# Side chains at the interface: a minibinder for a bacterial NAD-binding protein

The target, a bacterial NAD-binding protein or possibly one domain of it: MLGSLIPSSRFLVNKVLSEVDWGRARVFLEYGPGVGTFTTEILRRMRSDAVLIVLETNADFVRYLRGKIHDDRLHVVHGSAAEADSALERLNLTHADYVISGIPYTTIPPEIRELILRKTHSVLHPNGAFLVYQFTRTVLPYLEQVFGRVRQDFEPLNVMPARLFFCRHHNDRIPMERNGQRTTGSARSTSLQSLAPDWTGTARPPRSRG

The starting design, a 72-residue minibinder: MLELAQRLFRELFYDDPGPEEIARRVERFAEEGGDPELVRKLREILRRYSGPDAIELVFYALANYLQEKENQ

Modelled complex:
Amino acid sequence: MLGSLIPSSRFLVNKVLSEVDWGRARVFLEYGPGVGTFTTEILRRMRSDAVLIVLETNADFVRYLRGKIHDDRLHVVHGSAAEADSALERLNLTHADYVISGIPYTTIPPEIRELILRKTHSVLHPNGAFLVYQFTRTVLPYLEQVFGRVRQDFEPLNVMPARLFFCRHHNDRIPMERNGQRTTGSARSTSLQSLAPDWTGTARPPRSRG
Amino acid sequence: MLELAQRLFRELFYDDPGPEEIARRVERFAEEGGDPELVRKLREILRRYSGPDAIELVFYALANYLQEKENQ
Repeated sequence: MLGSLIPSSRFLVNKVLSEVDWGRARVFLEYGPGVGTFTTEILRRMRSDAVLIVLETNADFVRYLRGKIHDDRLHVVHGSAAEADSALERLNLTHADYVISGIPYTTIPPEIRELILRKTHSVLHPNGAFLVYQFTRTVLPYLEQVFGRVRQDFEPLNVMPARLFFCRHHNDRIPMERNGQRTTGSARSTSLQSLAPDWTGTARPPRSRG
Repeated sequence: MLELAQRLFRELFYDDPGPEEIARRVERFAEEGGDPELVRKLREILRRYSGPDAIELVFYALANYLQEKENQ
């Protein structure tokens, strides 16, 4: 029975989770964990003092995860990703270091999608990252509207390849309303060359690498 | 039939075509012997949806199909 709408191979999981600084990260959110393919690997790699909060709207997946995974660091919330701030507050937390999501943003109602993305931006630690995997680039304009520059990559070794979007806070966000017009190519994308130093200059490899 | 669906998925992913080209490729997939149930679902998606929604739903339909056949 499918939990996630994007099947998650070992290659996809490893590629997404390679972005995490496992030695420093304490607070994780996961949206739409399904059967917990990412969930179990995050728990395996994260610190013993870290927490993982998963937000799942499907009651069957909530019951499945609570029955399958017995780890005191895991908090399964039956709720929308739009409630991420409330889920953090219940644990006396205000931010997440990483948020991982493969939910199908294009098919979610537009007002709910925007709410999820803006809540994610508001709860994300300034040095954290929102890690998104999708089949298409259709989510990219929505991510750019909220986060500004978004680093793109892809995982080609899956049987069904996936695209990756890495969203971070940026001090000089691209203005959304400047003159009412934005050039999509030059203002919203960074070459791999210009992006790579920014990505590698702040993080060490995770200490819990498998 | 499985190989045809896998090929369609990868071609759409790497070529990243618009909905009109996807529709043409779905018809070619049907002509080449693609699974009739999958063809029917893809045609329904392309009839009911447009733009990015259609593209995304085509990918999820293909992914679900490939996942089901892999589990058999």

The site consisted mostly of target loops. F135, M160 and P161 offered a nonpolar surface, T106, T107, T136 and T138 supplied hydroxyl and methyl groups, and R137 carried a positive charge. The binder met this site with helix 1, helix 4 and the loop residue D16.

All structures here were computed, so every effect on binding is a prediction rather than a measurement. Each candidate carried one mutation and was compared with the template, meaning the best design up to that point.

## Candidate 1: Y14R

Y14R, in binder helix 1, was predicted to bind more weakly than the starting design. The tyrosine had rested against target P161, a common pairing of aromatic and proline rings. A flexible, charged arginine probably suited that surface less well, although the candidate could not be placed reliably enough to show its contacts.

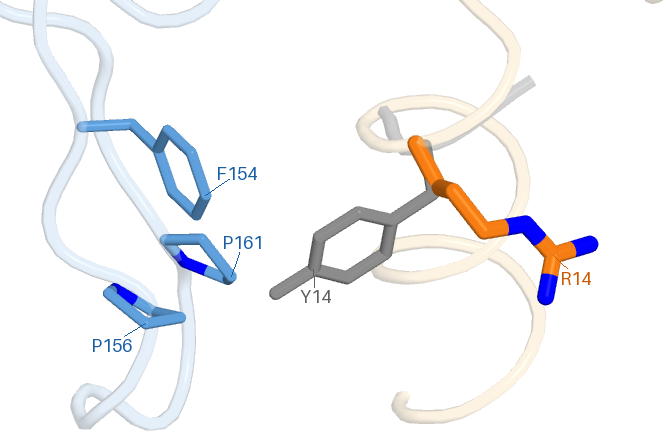
Y14R near target F154, P156 and P161, with the old side chain in gray, the new one in orange and target residues in blue. These views use one predicted model apiece and draw its polar contacts as dashes; the description keeps to bonds found in a majority of the models.

## Candidate 2: F13I

Predicted binding was also weaker with F13I in helix 1. F13 had lain against target F135, P161, A162 and R163, and its backbone had hydrogen-bonded to R163. The smaller, branched isoleucine may have been unable to cover so broad a patch, but its binding geometry remained uncertain.

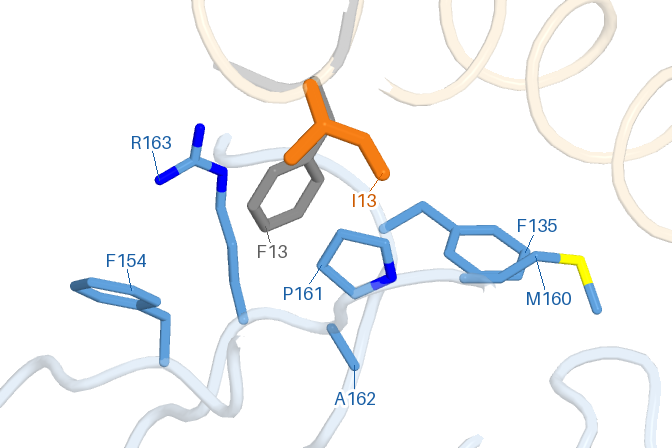
F13I overlaid on the earlier design's pose, with target F135, M160, P161, A162 and R163.

## Candidate 3: D53E

With D53E in helix 4, the candidate was predicted to bind more tightly, and it became the template. Aspartate had only grazed target T106, whereas glutamate settled against T107 as the binder shifted position. Both side chains are negatively charged, so the gain plausibly came from the extra methylene's reach or the accompanying shift.

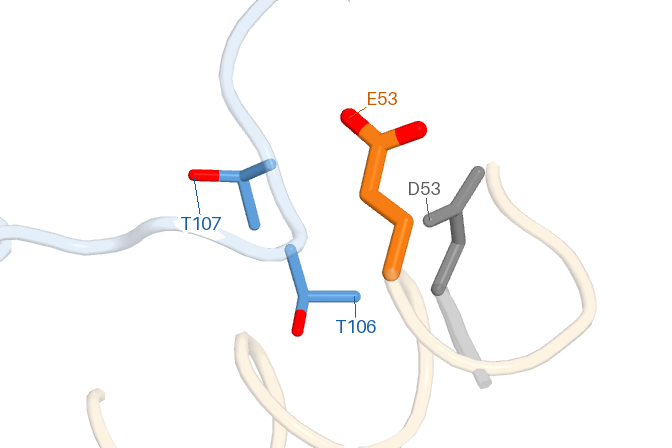
D53E beside target T106 and T107.

## Candidate 4: R10N

R10N, in helix 1, left predicted binding essentially unchanged and was not kept. Arginine had hydrogen-bonded to the backbone of target N158 and leaned on P161, while asparagine merely brushed P161. Those contacts apparently contributed little, perhaps because an exposed hydrogen bond competes with water.

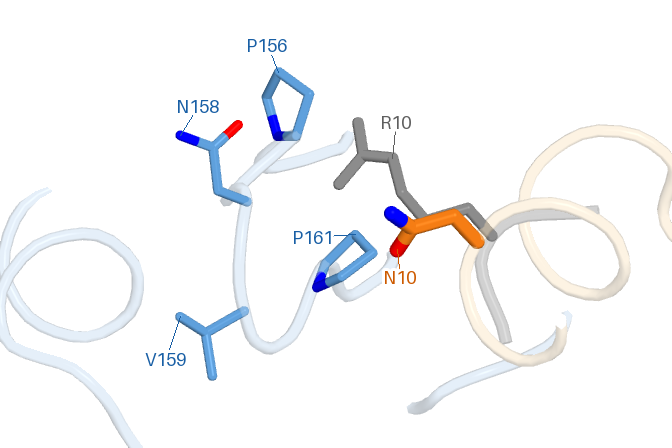
R10N with target P156, N158, V159 and P161.

## Candidate 5: D16L

The loop mutation D16L made predicted binding much weaker. Aspartate had formed a salt bridge with target R137, which an uncharged leucine cannot do. Losing that pairing was the likely cause, though the model gave no dependable placement for this candidate.

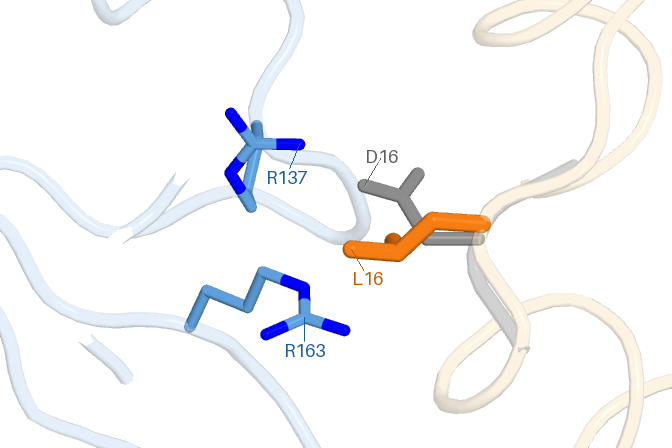
D16L overlaid on the earlier design's pose, with target R137 and R163.

## Candidate 6: E56D

Predicted binding was much stronger with E56D, in helix 4, which joined D53E in the template. The glutamate had hydrogen-bonded to target T136 and T138 in the starting design, but after D53E it simply rested against T106 and T107.

Aspartate hydrogen-bonded to target T106, T136 and T138 while fitting closely against T106 and T138. The shorter side chain seemed to hold its carboxylate at a better distance from these threonines, with less flexibility to give up. Binder R10 lost its contact with target P161 along the way.

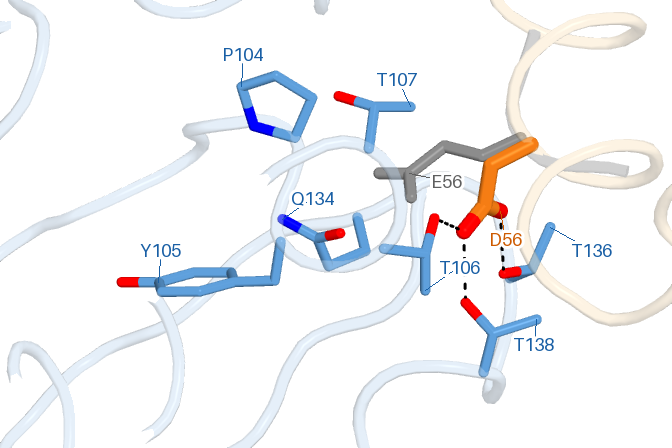
E56D among target T106, T107, Q134, T136 and T138.

## Candidate 7: F59I

F59I, also in helix 4, was predicted to bind much more weakly. Isoleucine touched target F135 and T136 just as phenylalanine had, and binder R10, D56 and Y60 even gained contacts with target P161, T136 and T107, respectively. The contacts therefore did not explain the loss. A flat ring may have matched target F135 better than a branched chain could.

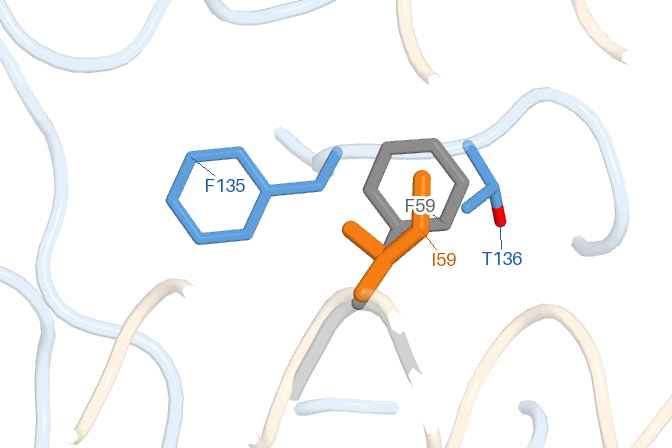
F59I with target F135 and T136, the old binder overlaid on the new pose.

## Candidate 8: D56T

D56T produced much weaker predicted binding. Threonine lay against target T106 and T107 and kept the hydrogen bond to T138, but those to T106 and T136 disappeared. A neutral hydroxyl apparently could not replace a carboxylate, which can accept hydrogen bonds from several directions.

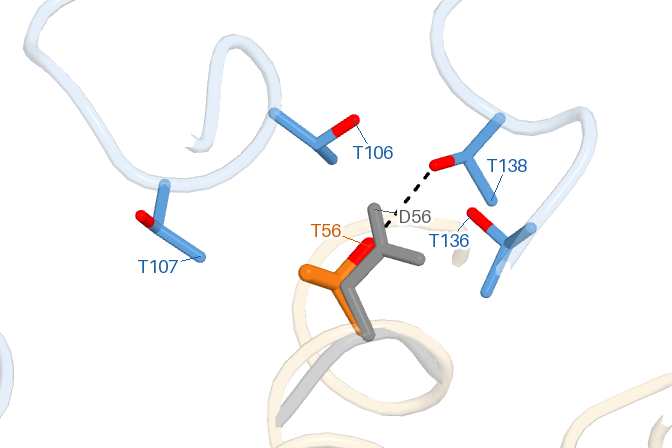
D56T with target T106, T107, T136 and T138, the old binder overlaid on the new pose.

## Candidate 9: Q6M

Predicted binding held steady with Q6M in helix 1, so the template kept its glutamine. Both side chains touched target V159, and binder Y14 lost contact with target P161 in the candidate. A more hydrophobic partner for V159 seemed to offer no net advantage.

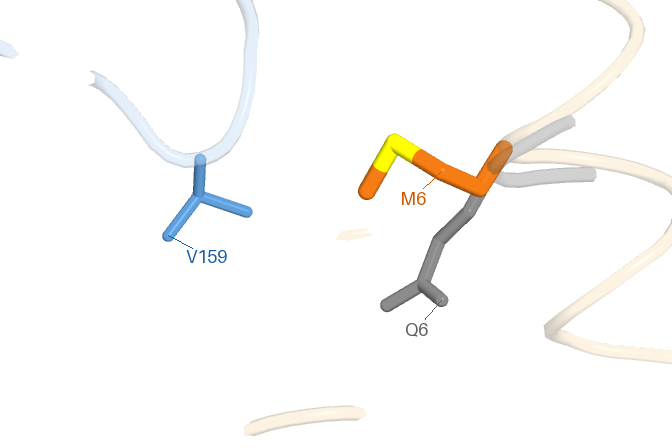
Q6M beside target V159.

## Candidate 10: F9L

The helix 1 candidate F9L was predicted to bind far more weakly. Phenylalanine had spanned target F135, M160 and P161, but leucine reached only M160 and P161. Elsewhere, binder A63 gained contact with target M160, and binder Y14 lost target P161. Since leucine is also hydrophobic, the result suggested that the ring's shape and its reach to F135 mattered.

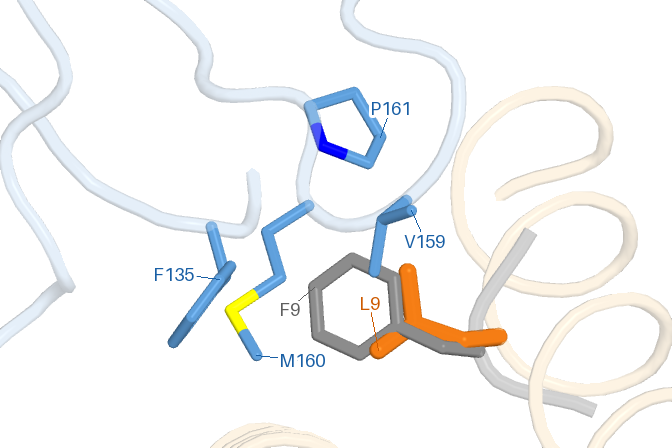
F9L with target F135, V159, M160 and P161.

## Candidate 11: L66I

L66I, in helix 4, gave stronger predicted binding and was carried forward with D53E/E56D. Both isomers contacted target M160, but the binder shifted, and its A63 now met M160 as well. Moving the branch closer to the backbone may have seated the helix better. The A63 contact alone was an incomplete explanation, since it had also appeared with F9L.

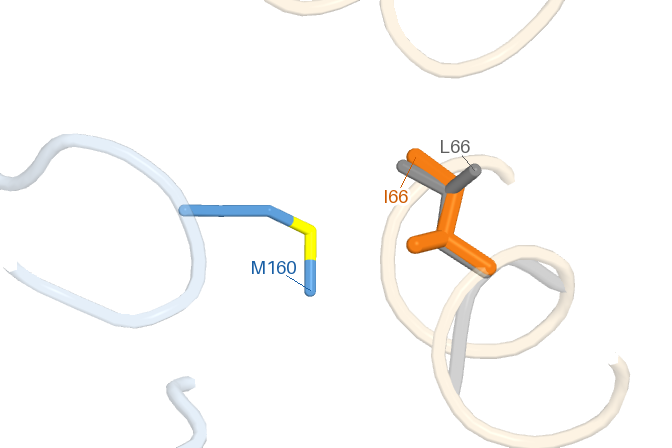
L66I beside target M160, the old binder overlaid on the new pose.

## Candidate 12: E53Q

E53Q was predicted to bind about as tightly as the template, which retained glutamate. By now E53 only skimmed target T106 and T107, and glutamine did the same despite a shift in the binder's position. Together with D53E, this suggested that length mattered more than charge here.

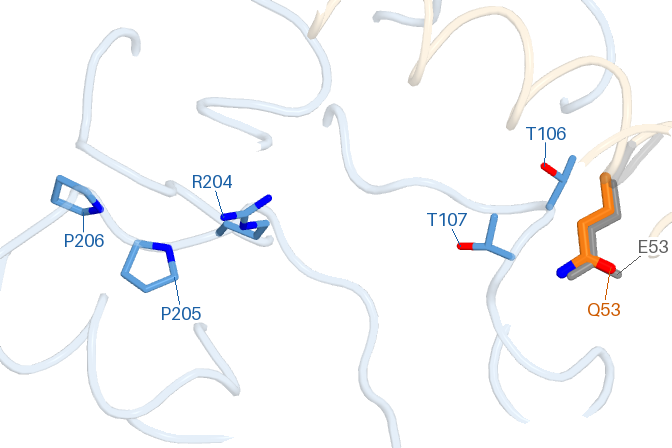
E53Q with target T106, T107, R204, P205 and P206.

## Candidate 13: Y60D

With Y60D in helix 4, predicted binding was far weaker. Tyrosine had pressed against target P104 and F135, whereas aspartate made only glancing contact with L2, G3 and F135. The binder moved, bringing its F13 onto target F154 and its I55 onto target T136. Those gains apparently could not offset replacing a large ring with a small charged group beside a nonpolar surface.

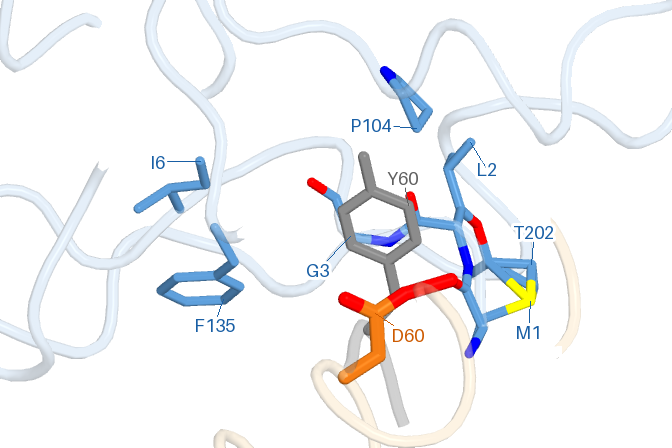
Y60D with target L2, G3, I6, P104 and F135.

## Candidate 14: Q67V

Q67V, late in helix 4, led to weaker predicted binding. Valine preserved the contact with target P7, but the binder shifted and its A63 left target M160. Meanwhile, binder R10 gained a hydrogen bond to the backbone of target N158, and binder F13 met target F154. These mixed changes pointed to no clear cause, though valine's poor helix-forming tendency may have contributed.

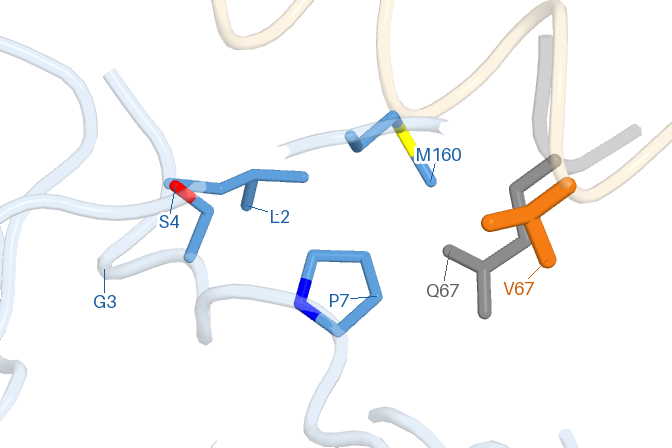
Q67V with target L2, G3, S4, P7 and M160.

## Candidate 15: D56T with I66 present

On the template containing I66, D56T was again predicted to bind more weakly, though by less than before. Threonine once more touched target T106 and T107 and hydrogen-bonded only to T138. The binder shifted, and its F13 gained contact with target F154. The repeat supported the inference that aspartate's wider hydrogen-bond network was valuable.

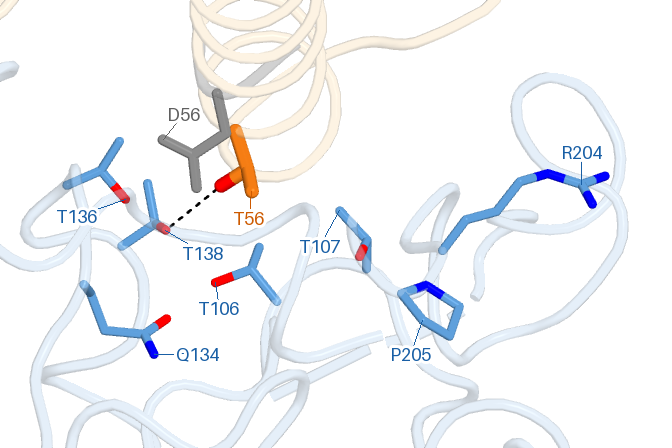
D56T among target T106, T107, Q134, T136 and T138.

## Candidate 16: F9L with I66 present

Predicted binding was much weaker for F9L on this template too. The binder moved, and leucine again kept target M160 and P161 while losing F135. Binder Y14 did not lose its contact this time, which made the missing F135 contact the likelier shared cause.

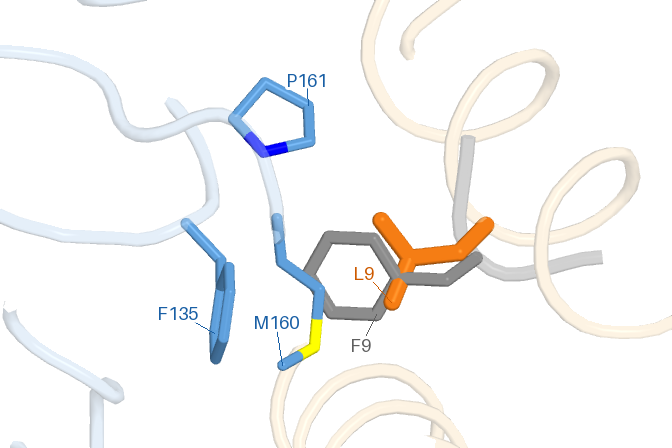
F9L with target F135, M160 and P161.

## The final design: D53E/E56D/L66I

The best design of the series was candidate 11, carrying D53E/E56D/L66I. It was predicted to bind much more tightly than the starting design, and its interface was modeled with confidence. All three mutations were conservative changes in helix 4, with E56D giving the largest predicted gain.

Its sequence: MLELAQRLFRELFYDDPGPEEIARRVERFAEEGGDPELVRKLREILRRYSGPEAIDLVFYALANYIQEKENQ

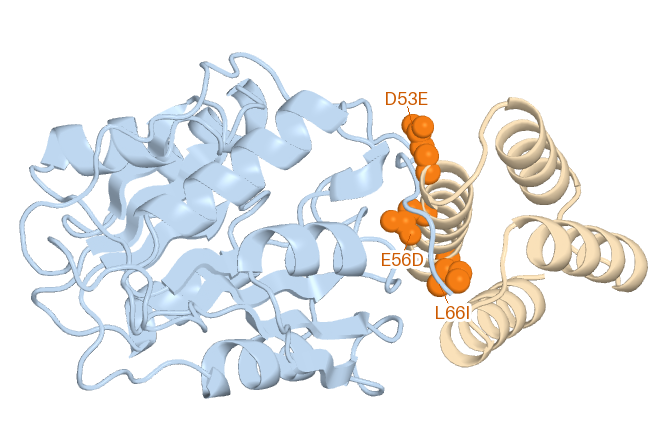
The final complex, with the target in pale blue, the binder in pale orange and the side chains changed by D53E/E56D/L66I as orange spheres.

## What this target wants from a binder

The predictions favored aromatic rings at binder F9, F13, F59 and Y60, gathered around target F135, with Y14 against target P161. They also favored two aspartates in the binder: D16 to pair with target R137, and D56 to hydrogen-bond with target T106, T136 and T138.

Around that core, the binder fared better in the models with isoleucine than leucine at 66, with glutamine than valine at 67, and with glutamate than aspartate at 53. E53Q, Q6M and R10N were tolerated without benefit.

The changes to avoid, by these predictions, were replacing the rings with aliphatic or charged side chains, making position 16 nonpolar, and exchanging the short carboxylate at 56 for a longer one or for a hydroxyl.